Q: The target is 50S ribosomal protein L15 from an Acidobacteriota bacterium: MPLHRRLPKRGFNNKFRIEYTEVNLDQLDKLSASEIGLKELVDSGLIHSEAERVKVLARGRLSTAKTIQAQAFSQSAVRKIEESGGKAIIVGKE

The starting minibinder is: SDMFNRASAIAKRLPPNEQDAVAQAADIAEFADESPEIIVRRVRRLLRNNGVSDADVRRIIDIIRDYLARRG

Backbone model:
């Protein structure tokens, strides 16, 4: 247990940054699959490995309903996914 | 979620391309690993480049600054 009550520093220290691979909805819209997990993201070249941490962001739109798996979603991305009839599924833990 | 709700209320009155820009601005504020000053600069540029009025840019920037101040 630490002996010093000094609060941890918060901020923009890149040594503590959690690195996410960003994927936007316009990129996902190009994929024909309706169910998109980490395997589909690797197969499409949007990420390099199923071990990557993926966050889905809201740029663009989905023209079809898609079920999308990723470690994180922005609130705007979830809204757009659901408005298109799809589903955002959070997988993995930080 | 307060940032999302406040930004969304402004975006509802805007054309689709500007709504998309506001959604992207919220994404930047939510996830960018940068200083607040850099985040604000990116958001301002994004919104102006997509035709968002100066008044709405200012309102959205104020919302984002409030969010970043509470986060840090």
């Amino acid at each position: 247990m630490p002996l010093h009550r000094r609060l941890p520093k918060r901020g923009f220290n890149n040594k503590f940054r959690i690195e996410y691979t960003e994927v936007n909805l316009d990129q996902l819209d190009k994929l024909s699959a309706s169910e998109i997990g980490l395997k589909e993201l690797v197969d499409s070249g949007l990420i390099h490995s199923e071990a990557e941490r993926v966050k889905v962001l809201a740029r663009g739109r989905l023209s079809t309903a898609k079920t999308i798996q990723a470690q994180a979603f922005s609130q705007s991305a979830v809204r757009k996914i659901e408005e298109s009839g799809g589903k955002a599924i959070i997988v993995g833990k930080e | 979620s307060d940032m999302f709700n406040r930004a969304s209320a402004i975006a509802k009155r805007l054309p689709p391309n500007e709504q998309d820009a506001v959604a992207q601005a919220a994404d930047i504020a939510e996830f960018a690993d940068e200083s607040p000053e850099i985040i604000v600069r990116r958001v301002r540029r994004l919104l102006r480049n997509n035709g968002v009025s100066d008044a709405d840019v200012r309102r959205i920037i104020d919302i984002i600054r409030d969010y970043l101040a509470r986060r840090g």

A: All structures and binding effects here are computational predictions, not experimental measurements.

Q: Is predicted binding enhanced by serine in place of the binder's Asp27 and alanine in place of Ser35?

A: No, greatly diminished, with no reliable pose. Asp27, on helix 2, lies against the target's Leu57 and hydrogen-bonds to its Ser74 and Ala58 backbone. Serine may be too short to bridge them. Loop residue Ser35 has no lasting contact to lose.

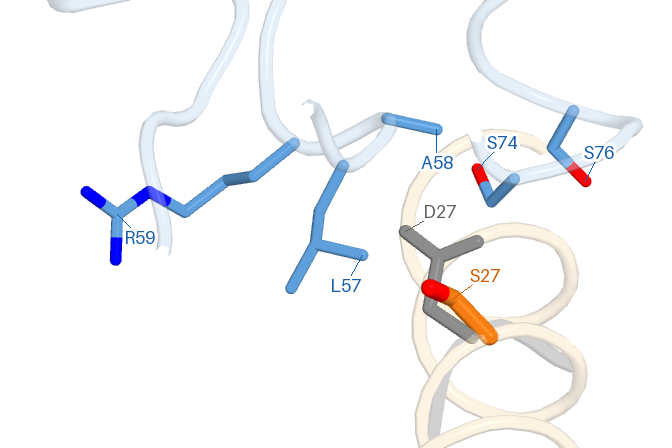
Serine in place of Asp27, overlaid on the earlier pose near target Ala58 and Ser74, with the old side chain gray, the new orange and target residues blue. These views use one predicted model apiece and draw its polar contacts as dashes; the text goes by what most predictions agree on, which may be fewer bonds.

Q: What are arginine in place of Asp27 and threonine in place of Ser35 likely to do to binding?

A: They are predicted to diminish it sharply. Arginine cannot accept hydrogen bonds as aspartate does, and brings positive charge to an already basic surface, which may explain the uncertain placement.

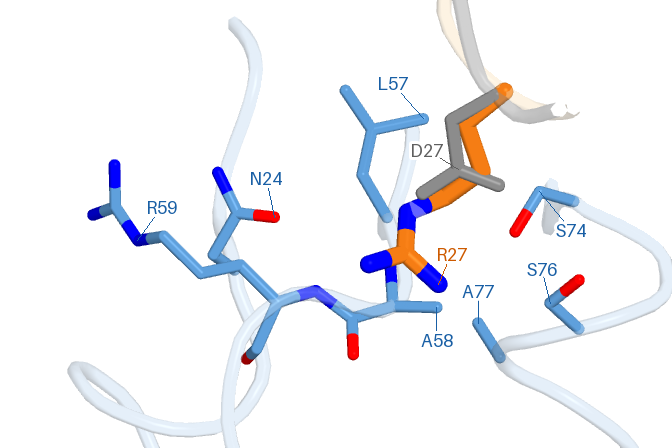
Arginine in place of Asp27, overlaid near target Leu57, Ala58 and Ser74.

Q: With tyrosine in place of Asp33 and glutamine in place of Arg71, where does the mutant land relative to the running best?

A: Below it, by prediction, and without a dependable pose. Tyrosine cannot keep loop residue Asp33's salt bridge to target Arg17, while Arg71, on helix 4, only grazes target Arg10. Either substitution could be responsible.

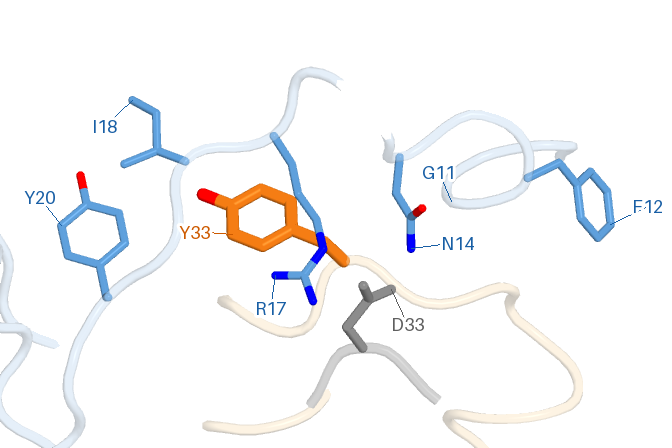
Tyrosine in place of Asp33, near target Arg17 and Tyr20.

Q: Do leucine in place of Ala23 and histidine in place of Gln24 enhance modelled binding?

A: No, it falls steeply, and the pose is unclear. On helix 2, Ala23 brushes the target's Ala58, Ser76 and Lys80, and Gln24 rests against its Arg59. Greasy leucine may suit this largely polar patch poorly, though histidine could also contribute.

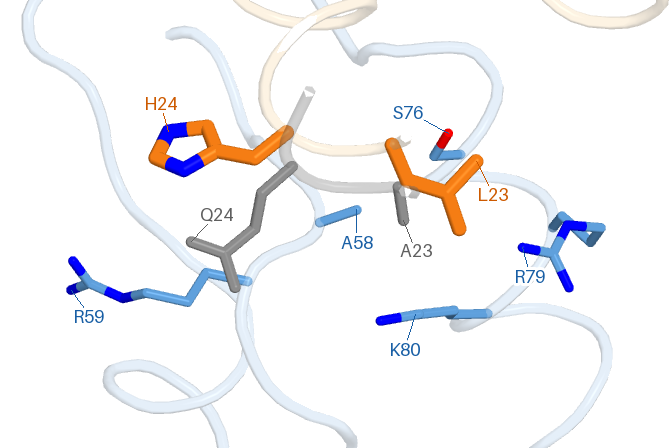
Leucine in place of Ala23 and histidine in place of Gln24, near target Arg59 and Lys80.

Q: What is the likely effect of asparagine in place of Asp20, leucine in place of Asp33 and valine in place of Glu34?

A: Binding is predicted to be much weaker, with no settled pose. Asp20, on helix 2, hydrogen-bonds to the target's Gly60 backbone and pairs with its Lys80. Glu34 makes no consistent contact, but removing all these acids plausibly costs attraction to Lys80 and Arg17.

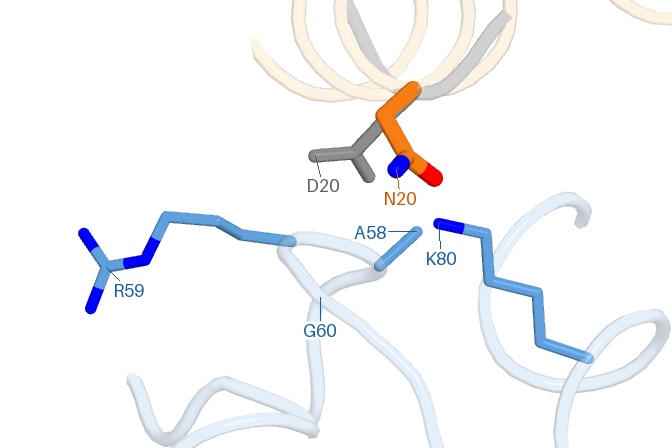
Asparagine in place of Asp20, overlaid near target Gly60 and Lys80.

Q: Where do aspartate in place of Ala23 and isoleucine in place of Ala26 put the design?

A: Far above the running best in predicted binding, so both carry forward. Asp23 nestles against target Ser76 and forms salt bridges with Arg79 and Lys80, probably the main gain, since Ile26 only skims Ser76, as alanine did. The binder's Ser1 also gains hydrogen bonds to target Gln75, while its Glu30 and Asp33 loosen their packing against Ser74 and Arg17, respectively.

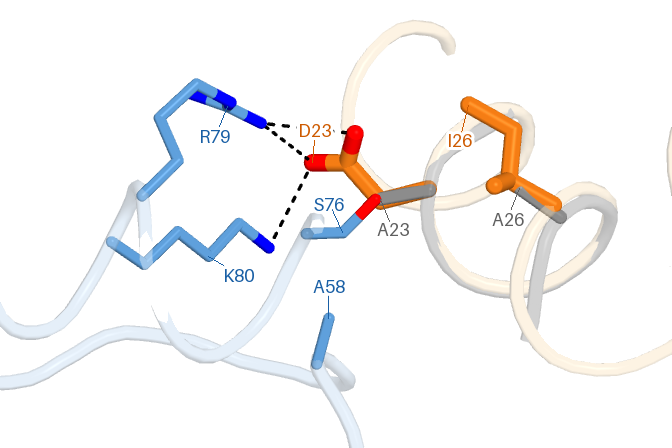
Aspartate in place of Ala23 and isoleucine in place of Ala26, near target Ser76, Arg79 and Lys80.

Q: Is binding predicted to improve with tyrosine in place of Asp27 and serine in place of Glu30?

A: No, it drops heavily, leaving no trustworthy pose. Glu30, on helix 2, now only brushes target Ser74 and Gln75, so the likelier cause is a bulky ring displacing Asp27's hydrogen bonds.

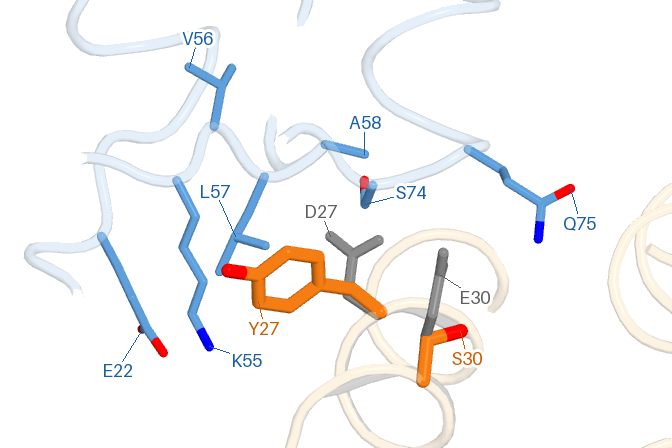
Tyrosine in place of Asp27 and serine in place of Glu30, overlaid near target Leu57 and Ser74.

Q: What should glutamate in place of Gln24, lysine in place of Glu30 and methionine in place of Phe31 do?

A: They are expected to diminish binding greatly; placement is uncertain. Phe31, on helix 2, covers the target's Lys55, Leu57 and Ser74, and methionine lacks its flat face. Lysine's charge may also hurt, obscuring any benefit from glutamate beside target Arg59.

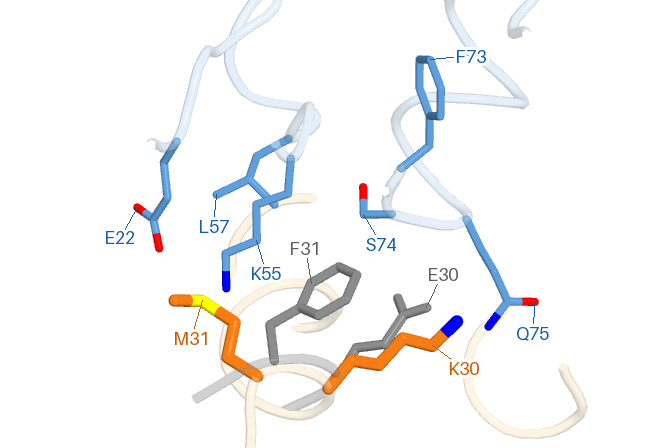
Methionine in place of Phe31 and lysine in place of Glu30, overlaid near target Lys55, Leu57 and Gln75.

Q: Where does the mutant with threonine in place of Asp23 and histidine in place of Asp27 land?

A: Far below the running best in the predictions, with no clear pose. Threonine cannot form salt bridges with target Arg79 and Lys80, and histidine's ring may fit Asp27's site badly.

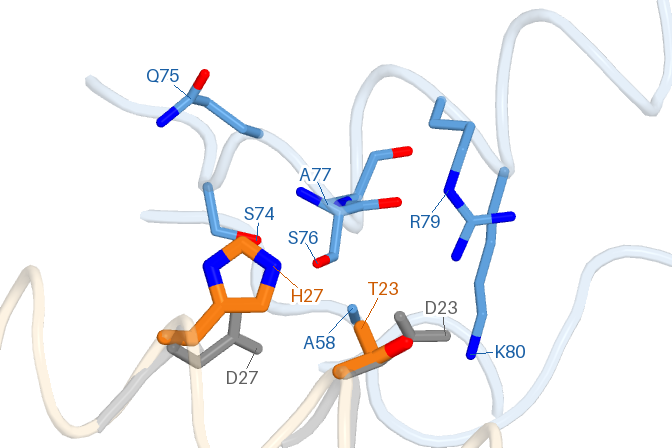
Threonine in place of Asp23 and histidine in place of Asp27, overlaid near target Ser74, Arg79 and Lys80.

Q: Is modelled binding enhanced by tyrosine in place of Phe4, tryptophan in place of Phe31 and histidine in place of Asp33?

A: Yes, enhanced, and all three carry forward. On helix 1, Tyr4 keeps phenylalanine's contact with target Gln75 and Ser76, and hydrogen-bonds to Arg79 where phenylalanine simply leaned on it. The larger Trp31 still covers target Lys55 and Leu57, trading Ser74 for Tyr20 and Ala72. His33 gives up the Arg17 salt bridge, and Ser1 retains only its backbone bond to Gln75. The aromatics plausibly outweigh those losses, though neither is tested alone.

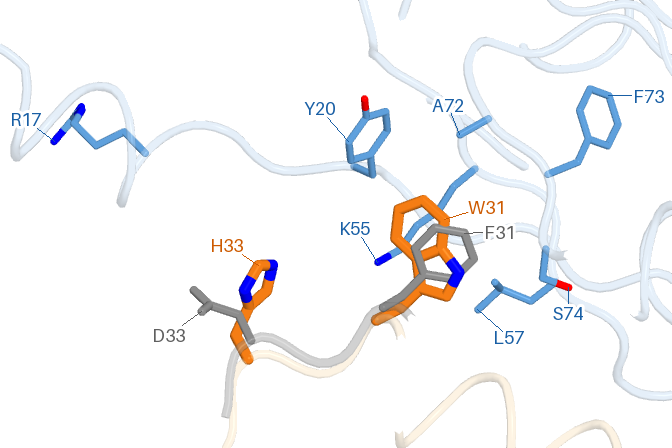
Tryptophan in place of Phe31 and histidine in place of Asp33, near target Arg17, Tyr20, Leu57 and Ala72.

Q: What are arginine in place of Asp20, leucine in place of Asp23 and asparagine in place of Asp27 likely to do?

A: They are predicted to weaken binding severely, with no convincing pose. Helix 2 loses its central acids, including Asp23, which now also hydrogen-bonds to target Ser76. Arginine may additionally repel target Lys80.

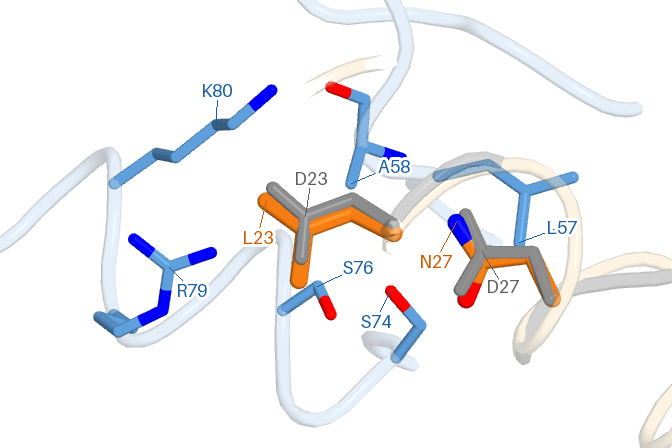
Leucine in place of Asp23 and asparagine in place of Asp27, overlaid near target Ser74, Ser76 and Lys80.

Q: Where do phenylalanine in place of Tyr4, alanine in place of Asp23 and phenylalanine in place of Trp31 leave the design?

A: Far below the running best, as computed. Phe4 loses the hydrogen bond to target Arg79, Ala23 loses the salt bridges and Ser76 bond, and Phe31 no longer covers target Tyr20 and Ala72. Ile26 and His33 remain, so they seem insufficient to sustain the earlier gains.

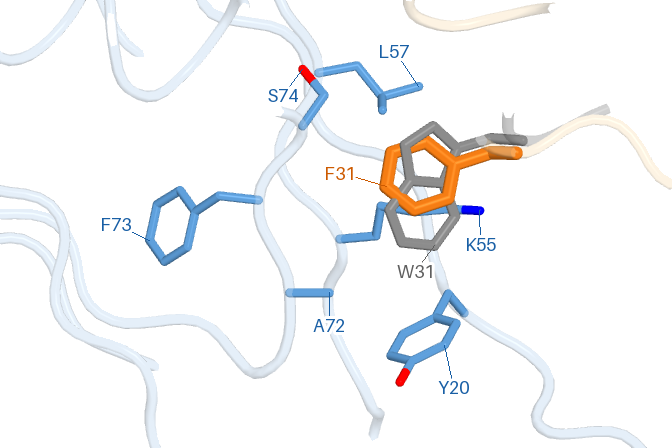
Phenylalanine in place of Trp31, near target Tyr20, Lys55, Leu57 and Ala72.

Q: Does predicted binding rise with glutamate in place of both Asp20 and Asp23, and asparagine in place of Gln24?

A: No, it is greatly diminished, and the pose is unresolved. Charge is preserved, so length may matter: glutamates could overshoot their partners around target Lys80, and the shorter asparagine could miss Arg59.

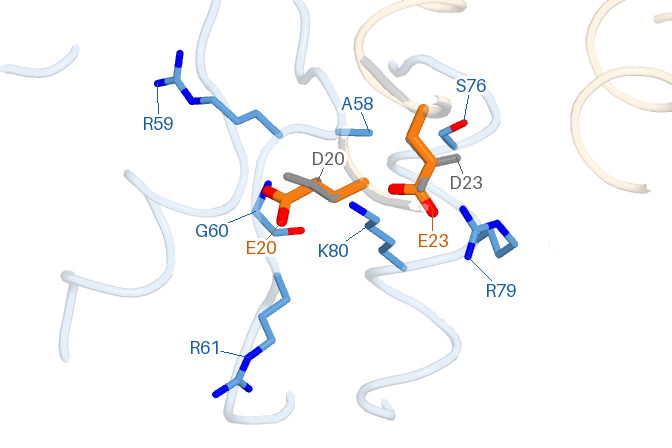
Glutamate in place of Asp20 and Asp23, overlaid near target Gly60, Arg79 and Lys80.

Q: What is expected from glutamate in place of Gln24 and tyrosine in place of Asp27?

A: Modelled binding is likely to fall a long way, without a reliable pose. Glutamate could in principle pair with target Arg59, but tyrosine again probably disrupts the bonds to Ala58 and Ser74.

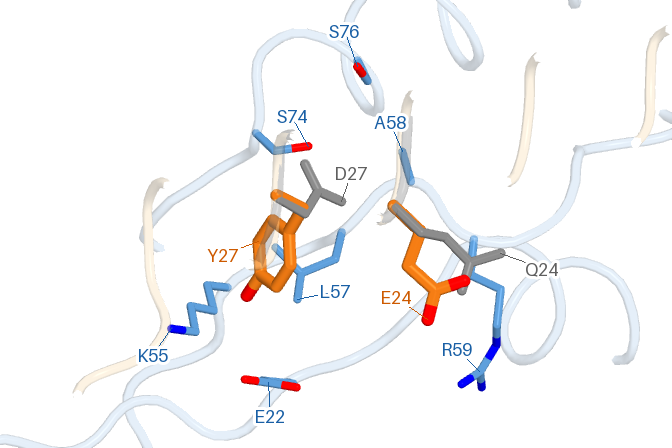
Tyrosine in place of Asp27 and glutamate in place of Gln24, overlaid near target Ala58, Arg59 and Ser74.

Q: Where does a mutant land with proline in place of Asp20, glutamate in place of Asp23 and glycine in place of Asp27?

A: Far below the running best by prediction, with placement in doubt. Proline and glycine cannot reproduce the aspartates' side-chain bonds and may unsettle helix 2, so glutamate's share is unclear.

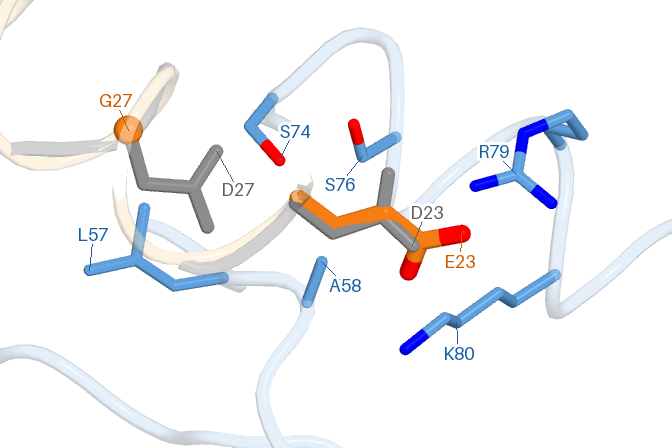
Glutamate in place of Asp23 and glycine in place of Asp27, overlaid near target Ser74, Arg79 and Lys80.

Q: Is computed binding enhanced by aspartate in place of Ser1, asparagine in place of Asp20 and glutamine in place of Trp31?

A: No, sharply diminished, with no firm pose. The binder's N-terminal backbone bond to target Gln75 need not depend on serine. Losing the charge facing Lys80 and the ring over Leu57 seems more consequential.

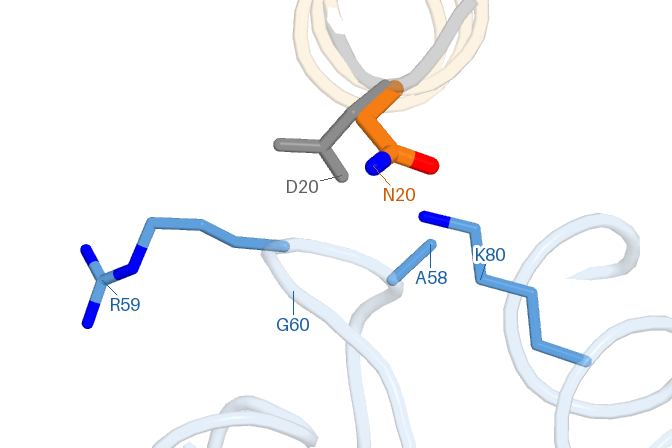
Asparagine in place of Asp20, overlaid near target Arg59, Gly60 and Lys80.

Q: What will isoleucine in place of Asp20 and arginine in place of Trp31 likely do?

A: They are expected to diminish binding greatly, leaving the pose uncertain. Isoleucine's side chain cannot bond to target Gly60 or Lys80, and arginine would bring like charge beside target Lys55.

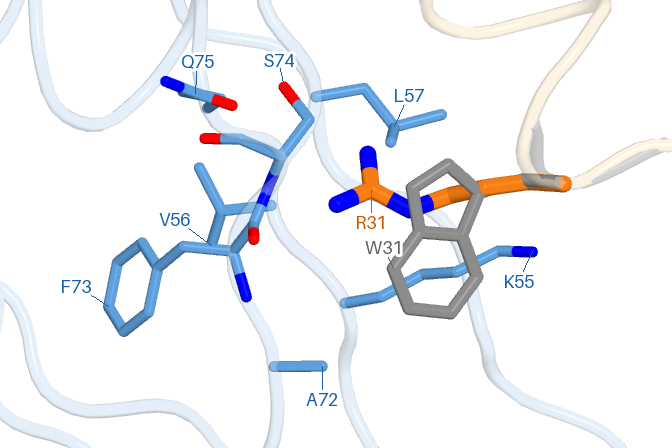
Arginine in place of Trp31, overlaid near target Lys55, Leu57 and Ala72.

Q: Where does the mutant land with glutamine in place of Asp20 and glutamate in place of both Ile26 and Asp27?

A: Far below the running best in predicted binding, with no dependable pose. Ile26 hardly meets target Ser76, so likelier causes are the lost salt bridge to Lys80 and glutamate's extra length between Ala58 and Ser74.

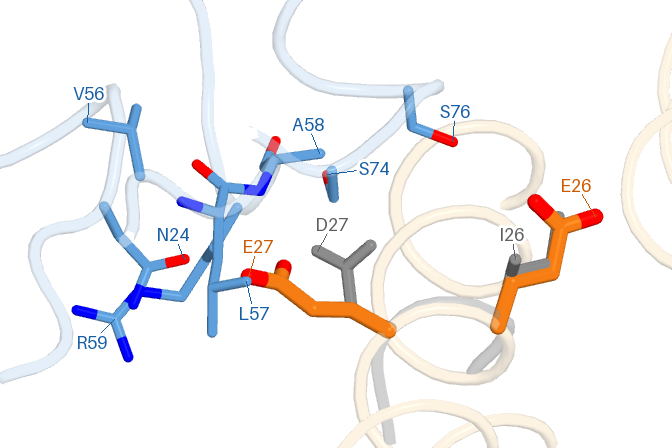
Glutamate in place of Asp27 and Ile26, overlaid near target Ala58, Ser74 and Ser76.

Q: Which design is best overall?

A: The one carrying Tyr4, Asp23, Ile26, Trp31 and His33, which has a confidently modelled interface and is predicted to bind far better than the start.

Its sequence is: SDMYNRASAIAKRLPPNEQDAVDQAIDIAEWAHESPEIIVRRVRRLLRNNGVSDADVRRIIDIIRDYLARRG

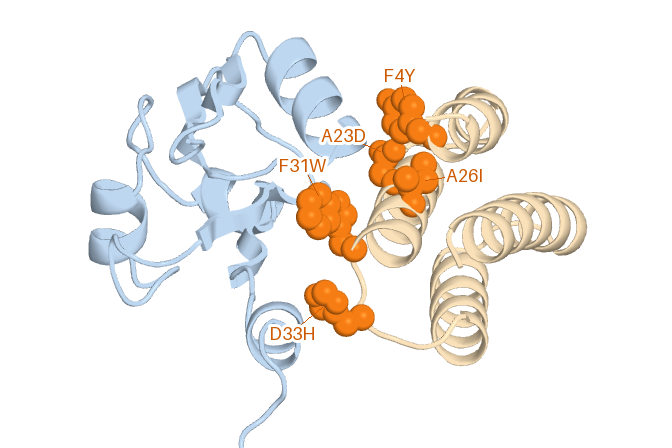
The final complex, with the target pale blue, the binder pale orange and side chains that differ from the start as orange spheres.

Q: What does this target want from a binder?

A: The predictions favor short acidic side chains along helix 2: Asp20 for the target's Gly60 backbone and Lys80, Asp23 for its Ser76, Arg79 and Lys80, and Asp27 for its Ala58 backbone and Ser74. Gln24 rests against target Arg59. Aromatics flank this row, with Trp31 covering target Tyr20, Lys55, Leu57 and Ala72, and Tyr4 lying on Gln75 and Ser76 while bonding to Arg79. The salt bridge to target Arg17 appears dispensable.

They disfavor neutralizing, reversing or lengthening those aspartates, and placing a nonaromatic residue at binder position 31. Every mutant combines substitutions, so these individual preferences remain inferences.